Holding a protein surface that mixes positive charges, exposed backbone and small hydrophobic patches is a problem of matching: each polar group pulled out of water needs a new partner, and each nonpolar one needs a close fit. This site, on a DUF1697 domain-containing protein from Listeria, posed that problem to a 71-residue minibinder. Structures and outcomes alike came from computer prediction, not from an assay.

Target sequence: MEKYVALLRAVNVAGKNKVNMKDLKNALEKEGFQNVITYIQSGNLVLDSILQSESEVAVEITEVINMRFNLNIDVFVFSAQNYNQIINNNPFPNETIGKEERWMAAFYKEDIQIPKQKNTQAEVMAIGRVLYIHIFSGQIHTLKLPAFLGEYKKTITTTRNWRTTLQLQTILNSQE

Starting binder: MSEVLRKALKVYDSFEDPDMRRDLLRGIRDHIRKHGTLSKRDLMNIVINILLRYGRDDGAIEVVEDIFRAR

Modelled complex:
């Protein structure tokens, strides 16, 4: 059994792609995933699988969601090892210092090549399949994130605040 | 402008929190007052920033992109 983190794109946000997370947990367990834990409504999962690759897990979760909920949802999967590395790789100080300061991550299906960039609103850095995002205090209201993305403006991604990202690691490690 | 307003109504209806609804309307009015116009991209940025401000960070950016891409 291998342990994975799975992130669902655009689930239960702004009334779109409504999925009852308890029903999803039950559906996944019926299809052979074990120890399925959901975290908050935004489509975050920690689970065990006999499947040996991130891509196989992503395909299977996608199929379960399609069969049981009639939805076509992009799924981003990371092994426990890769997820812990994602946490360790964040290049930005990520304690809340200002009241409106924000740390986020954008997760991709494949490695990305976005140059390290900084302007008056934010700084970003890409490592592997993750764009790390630090929004400076007071700049949430002015942020134009697509200005950093270049050719990746239309590339499929899912975003999480850093607190969600850290909590999934806590859940992941509590299941060892 | 009429397409932009149609998208604004769709987002307004999807917000269940009356404070978020009010902030959307105020954000639109303030933007038009300052700049004279409201583009689709301007509205998208207003919506994203409301979602971030209300702690609805997870998935906010891509969901707004999807809503505004739909016909």
């Amino acid at each position: 059994m291998e342990k994975y983190v799975a992130l669902l794109r655009a689930v239960n946000v702004a009334g779109k792609n409504k999925v009852n997370m308890k029903d999803l947990k039950n559906a996944l367990e019926k299809e052979g995933f074990q120890n399925v834990i959901t975290y908050i409504q935004s489509g975050n999962l920690v689970l065990d699988s006999i499947l040996q690759s991130e891509s196989e897990v992503a395909v299977e979760i996608t199929e379960v969601i399609n069969m049981r909920f009639n939805l076509n949802i992009d799924v981003f999967v990371f092994s426990a090892q890769n997820y812990n590395q994602i946490i360790n790789n964040n290049p930005f100080p990520n304690e809340t210092i200002g009241k409106e300061e924000r740390w986020m991550a954008a997760f991709y299906k494949e490695d990305i090549q976005i140059p390290k960039q900084k302007n008056t609103q934010a700084e970003v850095m890409a490592i592997g399949r993750v764009l790390y995002i630090h929004i400076f205090s007071g700049q949430i209201h002015t942020l134009k994130l697509p200005a950093f993305l270049g050719e990746y403006k239309k590339t499929i991604t899912t975003t999480r605040n850093w607190r969600t990202t850290l909590q999934l690691q806590t859940i992941l490690n509590s299941q060892e | 402008m009429s397409e932009v307003l149609r998208k604004a109504l769709k987002v307004y209806d999807s917000f269940e929190d009356p404070d978020m609804r009010r902030d959307l309307l105020r954000g639109i009015r303030d933007h038009i007052r300052k700049h004279g116009t409201l583009s689709k991209r301007d509205l998208m940025n207003i919506v994203i920033n409301i979602l971030l401000r209300y702690g609805r960070d997870d998935g906010a950016i891509e969901v707004v992109e999807d809503i505004f891409r739909a016909r």

The binder initially rested its third helix on the target's Met104, Ile140 and His141, while the following loop and fourth helix lay along the target's strand from Thr158 to Asn161 and reached its Arg9. Each step edited the working design, the best binder so far.

The first step put aspartate in place of Asn45, which was predicted to lower affinity. In the binder's third helix, Asn45 had only grazed the target's Leu143 and Lys144. The variant could not be placed reliably on the target, so contacts could not explain the loss, and the edit was dropped.

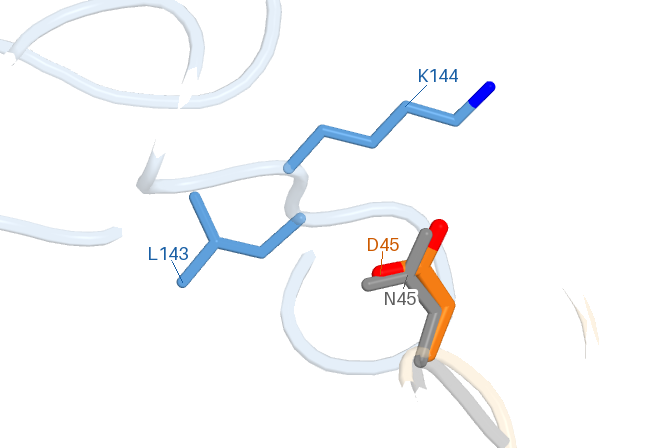
Aspartate (orange) in place of Asn45 (gray), overlaid on the earlier pose beside the target's Leu143 and Lys144 (blue). These views use one predicted model apiece and draw its polar contacts as dashes; only those that persist from model to model count as bonds in the text.

Tyrosine in place of Asp58 was a likely setback. From the binder's loop, Asp58 had hydrogen-bonded to the target's Ser42, Asn161 and Thr164 and rested against its Arg160. No dependable binding arrangement emerged for the variant, but a bulky ring plausibly could not stand in for a compact carboxylate among those partners. Asp58 stayed.

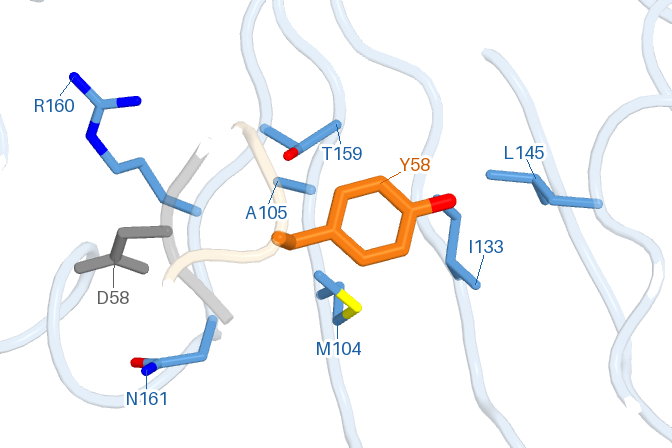
Tyrosine in place of Asp58, overlaid on the earlier pose near the target's Met104, Thr159, Arg160 and Asn161.

With glutamine in place of Glu65, computed affinity improved greatly over the working design. Glu65, in the fourth helix, had merely brushed the target's Pro146. Gln65 hydrogen-bonded to the target's Arg9 and to the backbone of its Lys153 and Thr155. An amide can both donate and accept hydrogen bonds, whereas a carboxylate only accepts, which probably let glutamine use backbone carbonyls that glutamate could not. The edit was carried forward.

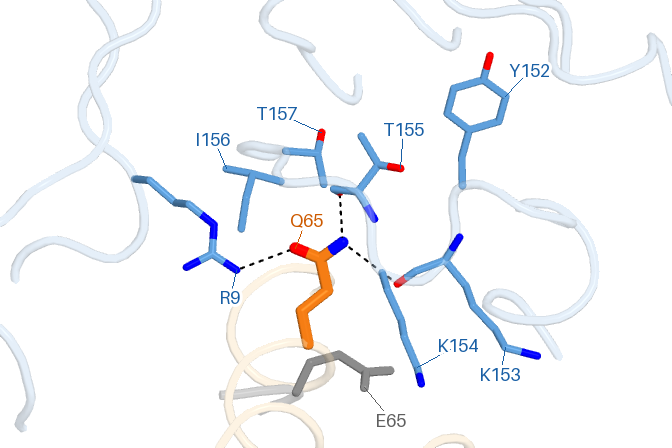
Glutamine in place of Glu65, with the target's Arg9 and its loop from Tyr152 to Thr157.

Glutamate in place of Asp57, together with aspartate in place of Glu62, seemed to help predicted binding. The longer Glu57 kept the salt bridge to the target's Arg102, and added packing against its Met104 and a hydrogen bond from the binder's backbone to its Thr159. The shorter Asp62 gave up a salt bridge to the target's Arg160 but retained bonds to its Thr158 and Thr159, gaining backbone-mediated ones with its Arg9 and Ala10. Charge was unchanged, suggesting a better fit of side-chain lengths, though neither edit could be credited alone. Both were kept.

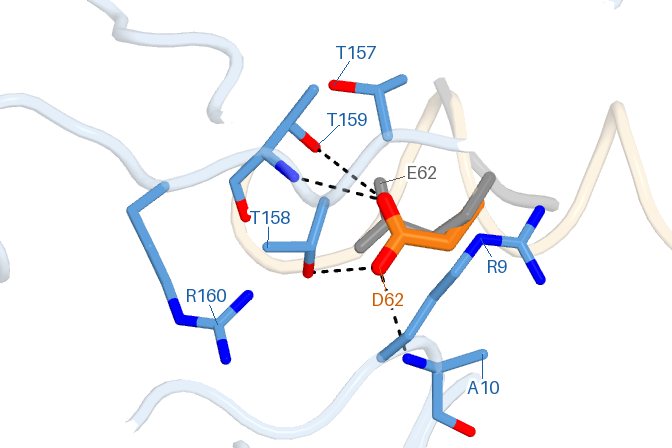
Aspartate in place of Glu62, with the target's Arg9, Ala10 and Thr157 through Arg160.

Asparagine in place of His31 was not expected to alter affinity appreciably. Neither side chain at this second-helix position made lasting contact with the target, and small packing changes elsewhere apparently mattered little. The working design stayed as it was.

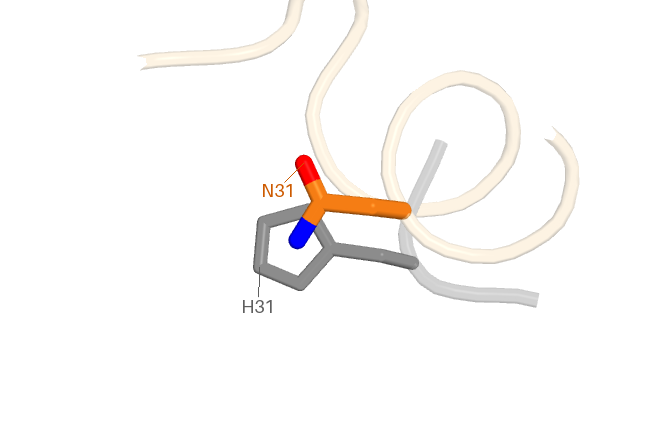
Asparagine in place of His31, with no target residue near enough to show.

Tryptophan in place of Asp66 was likely a major setback. Asp66, in the fourth helix, had formed a salt bridge with the target's Arg9, which the uncharged indole scarcely reached. The binder's Asp62 also lost hydrogen bonds to the target's Arg9 and Thr159, suggesting that the charge pair had steadied a wider network. The edit was discarded.

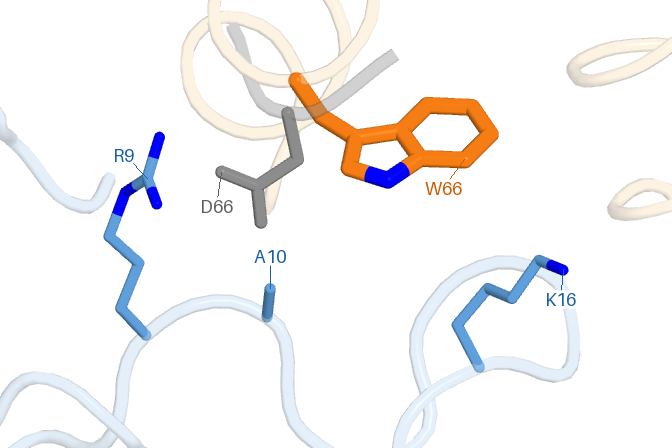
Tryptophan in place of Asp66, with the target's Arg9, Ala10 and Lys16.

With glutamine in place of Glu57 and leucine in place of Asp58, modelled affinity declined sharply. Gln57 had no stable partner, so the salt bridge to the target's Arg102 was gone. Leu58 lay against the target's Glu101, Met104 and Asn161, but its side chain could make none of aspartate's hydrogen bonds, and the binder shifted on the target. The two loop acids had probably helped fix its position, although their shares could not be separated here. Neither edit was kept.

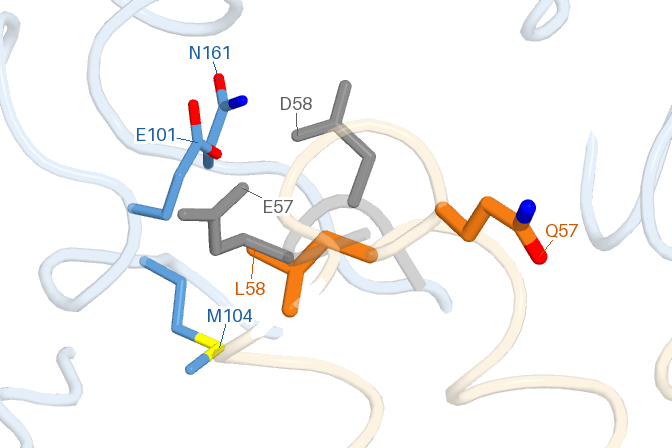
Glutamine in place of Glu57 and leucine in place of Asp58, with the earlier binder overlaid on the new pose near the target's Glu101, Met104 and Asn161.

Asparagine in place of His31, now paired with aspartate in place of Arg41, appeared to strengthen computed binding. Asn31 again stayed clear of the target. In the third helix, Arg41 had held a positive charge close to the target's Lys153, and Asp41 turned that likely repulsion into a salt bridge. The binder's Met44 also settled against the same lysine. Because the edit at position 31 had been neutral alone, the charge reversal was the probable cause. Both edits entered the working design.

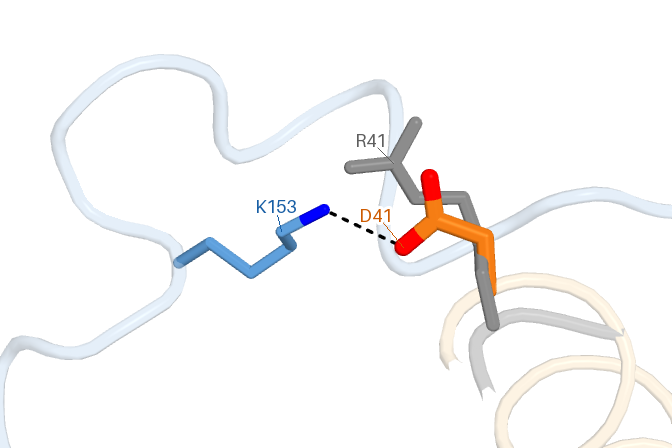
Aspartate in place of Arg41, with the target's Lys153.

Glutamate in place of His35 was predicted to leave affinity about the same. Neither residue engaged the target from this spot in the second helix, so the new acid presumably had no positive partner within reach. It was not adopted.

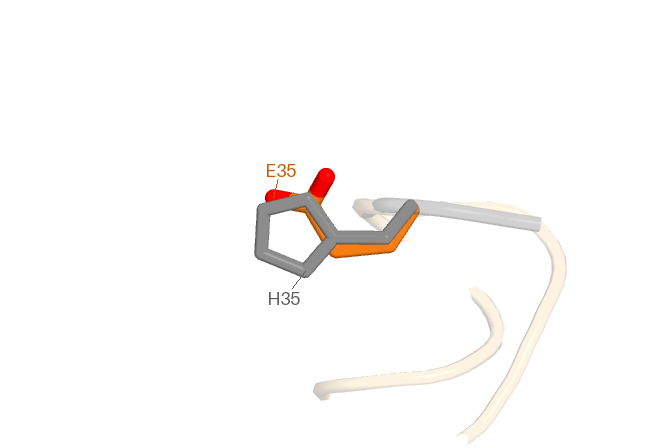
Glutamate in place of His35, with no target residue close enough to draw.

Proline in place of Gly59 was, by prediction, a severe setback. This loop glycine had bonded backbone to backbone with the target's Thr159. Proline, which has no backbone NH and restricts the chain's angles, lost that pairing and leaned on the target's Ala10, Val13 and Ser42. The binder's neighbouring Asp58 also let go of that serine. The new packing apparently could not repay the lost hydrogen bonds, and glycine remained.

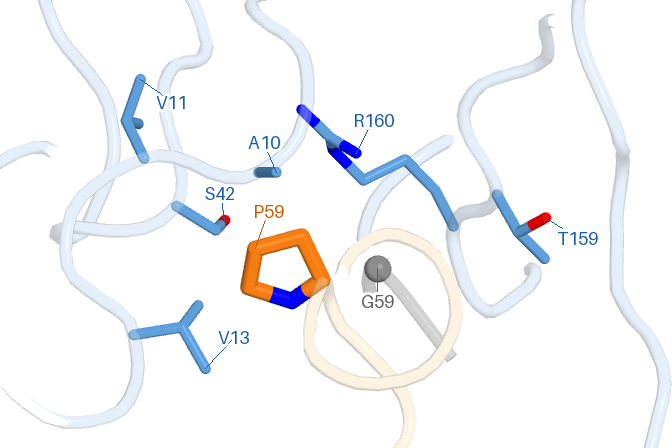
Proline in place of Gly59, with the target's Ala10, Val13, Ser42 and Thr159.

With tyrosine in place of Glu57 and tryptophan in place of Gln65, computed affinity fell far below that of the working design. Tyr57 touched the target's Arg102 and Asn161 but offered no salt bridge. Trp65 lay against the target's Pro146 and Lys153 and kept a bond to that lysine's backbone, while forfeiting glutamine's bonds to the target's Arg9, Thr155 and Thr157. Both edits traded polar contacts for aromatic bulk, and either could have been responsible. Both were dropped.

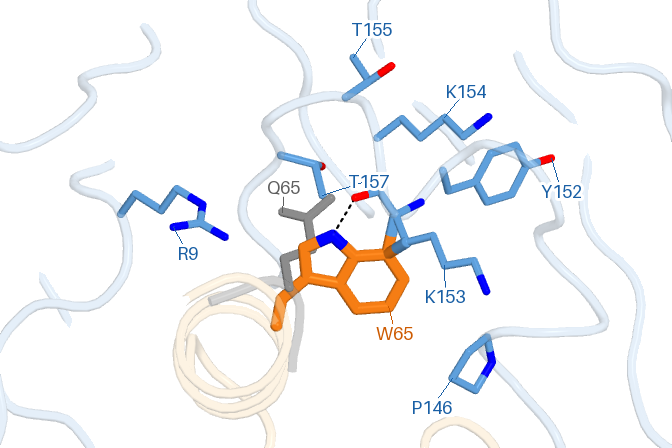
Tryptophan in place of Gln65, with the target's Arg9, Pro146, Lys153, Thr155 and Thr157.

Alanine in place of Met44 seemed neutral for modelled binding. From the third helix, methionine had covered the target's Pro146 and Lys153, whereas alanine only skimmed the proline. Contacts elsewhere were both gained and lost, so this packing was perhaps dispensable or compensated. The working design retained Met44.

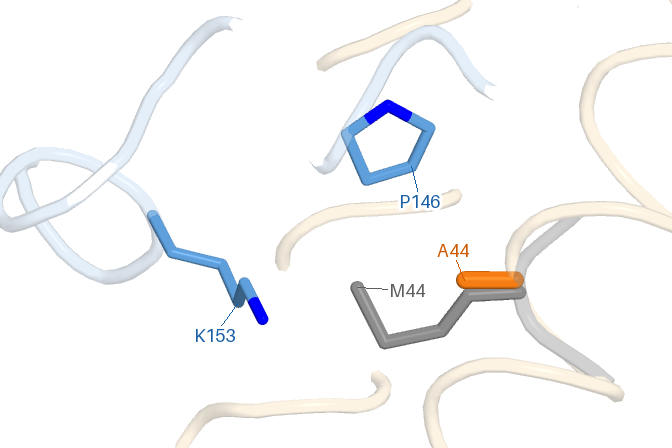
Alanine in place of Met44, with the target's Pro146 and Lys153.

Glutamate in place of Arg26 was expected to make little difference to affinity. This second-helix position had no persistent target contact before or after, and the interface was unchanged. Unlike the reversal at position 41, this one had no evident repulsion to relieve, and it was not kept.

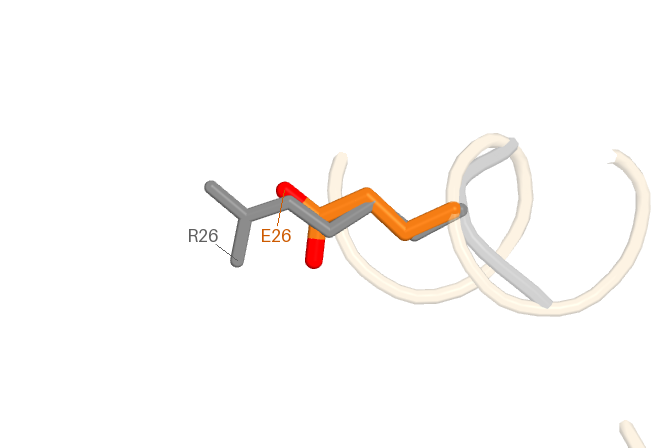
Glutamate in place of Arg26, with no target residue in range.

Glutamine in place of Glu16, combined with valine in place of Ile48, was likely a wash. In the binder's first loop, Gln16 lost the salt bridge to the target's Lys18, while in the third helix the smaller Val48 still met the target's Leu145. That salt bridge may have been worth little, as is common when water competes, unless the two edits offset each other. Neither was carried forward.

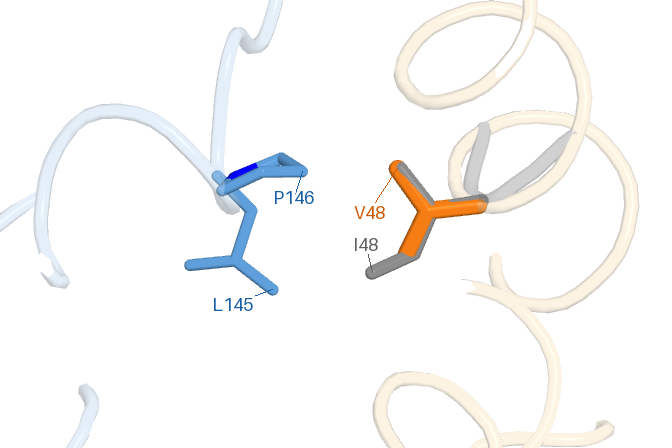
Valine in place of Ile48, with the target's Leu145 and Pro146.

With phenylalanine in place of Leu52 and asparagine in place of Gln65, predicted affinity dropped steeply. In the third helix, Phe52 still sat against the target's Met104 and Ile140, but its backbone no longer bonded to the target's Arg102. Asn65, one methylene shorter than glutamine, hardly reached the target's Arg9 and lost the bonds to the target's loop backbone. The binder's Asp41 and Met44 also parted from the target's Lys153. Insufficient reach and excess bulk were both plausible causes, and neither edit was retained.

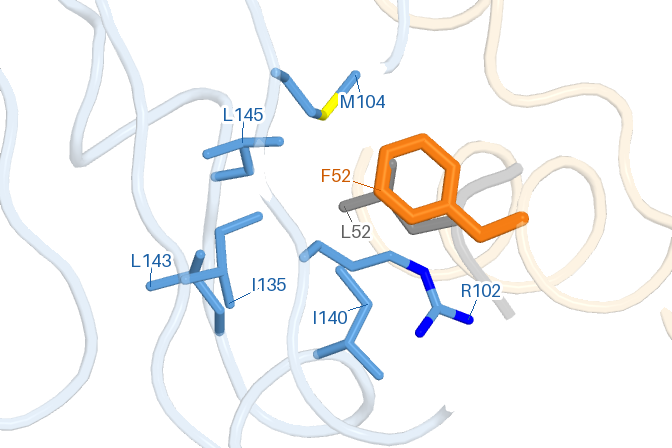
Phenylalanine in place of Leu52, with the target's Arg102, Met104, Ile135 and Ile140.

The best design overall was the one from the eighth step, carrying Asn31, Asp41, Glu57, Asp62 and Gln65. It was predicted to bind far better than the start, with a confidently modelled interface.

Final binder: MSEVLRKALKVYDSFEDPDMRRDLLRGIRDNIRKHGTLSKDDLMNIVINILLRYGREDGAIDVVQDIFRAR

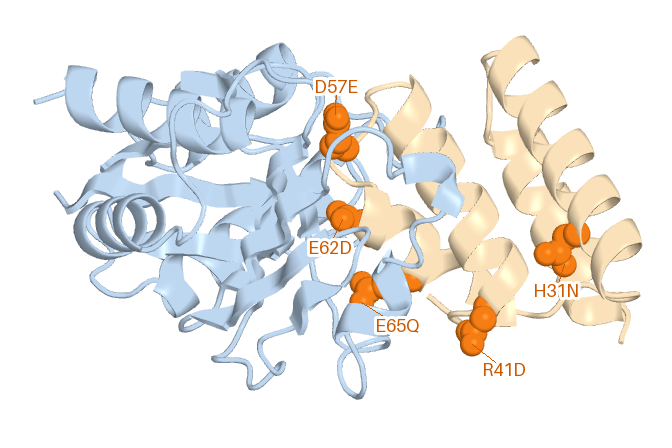
The final complex, with the target pale blue, the binder pale orange and side chains that differ from the start as orange spheres.

For this target, the predictions favored an interface carried by precisely sized polar residues from binder positions 57 to 66. That meant glutamate at 57 for the target's Arg102, aspartate at 58 for its Ser42 and Thr164, and glycine at 59 to pair with its Thr159 backbone. Around the target's Arg9, they favored aspartates at 62 and 66, plus a glutamine at 65 that also reached the backbone of the target's Lys153, Thr155 and Thr157.

In the binder's third helix, they favored an acid at 41 opposite the target's Lys153, with aliphatic residues at 48 and 52 covering the target's Leu145, Met104 and Ile140. Edits to the second helix made little difference. The choices to avoid, by prediction, were a positive charge at 41, aspartate at 45, proline at 59, glutamate at 65, and bulky aromatic or nonpolar replacements for the polar residues that carried the interface.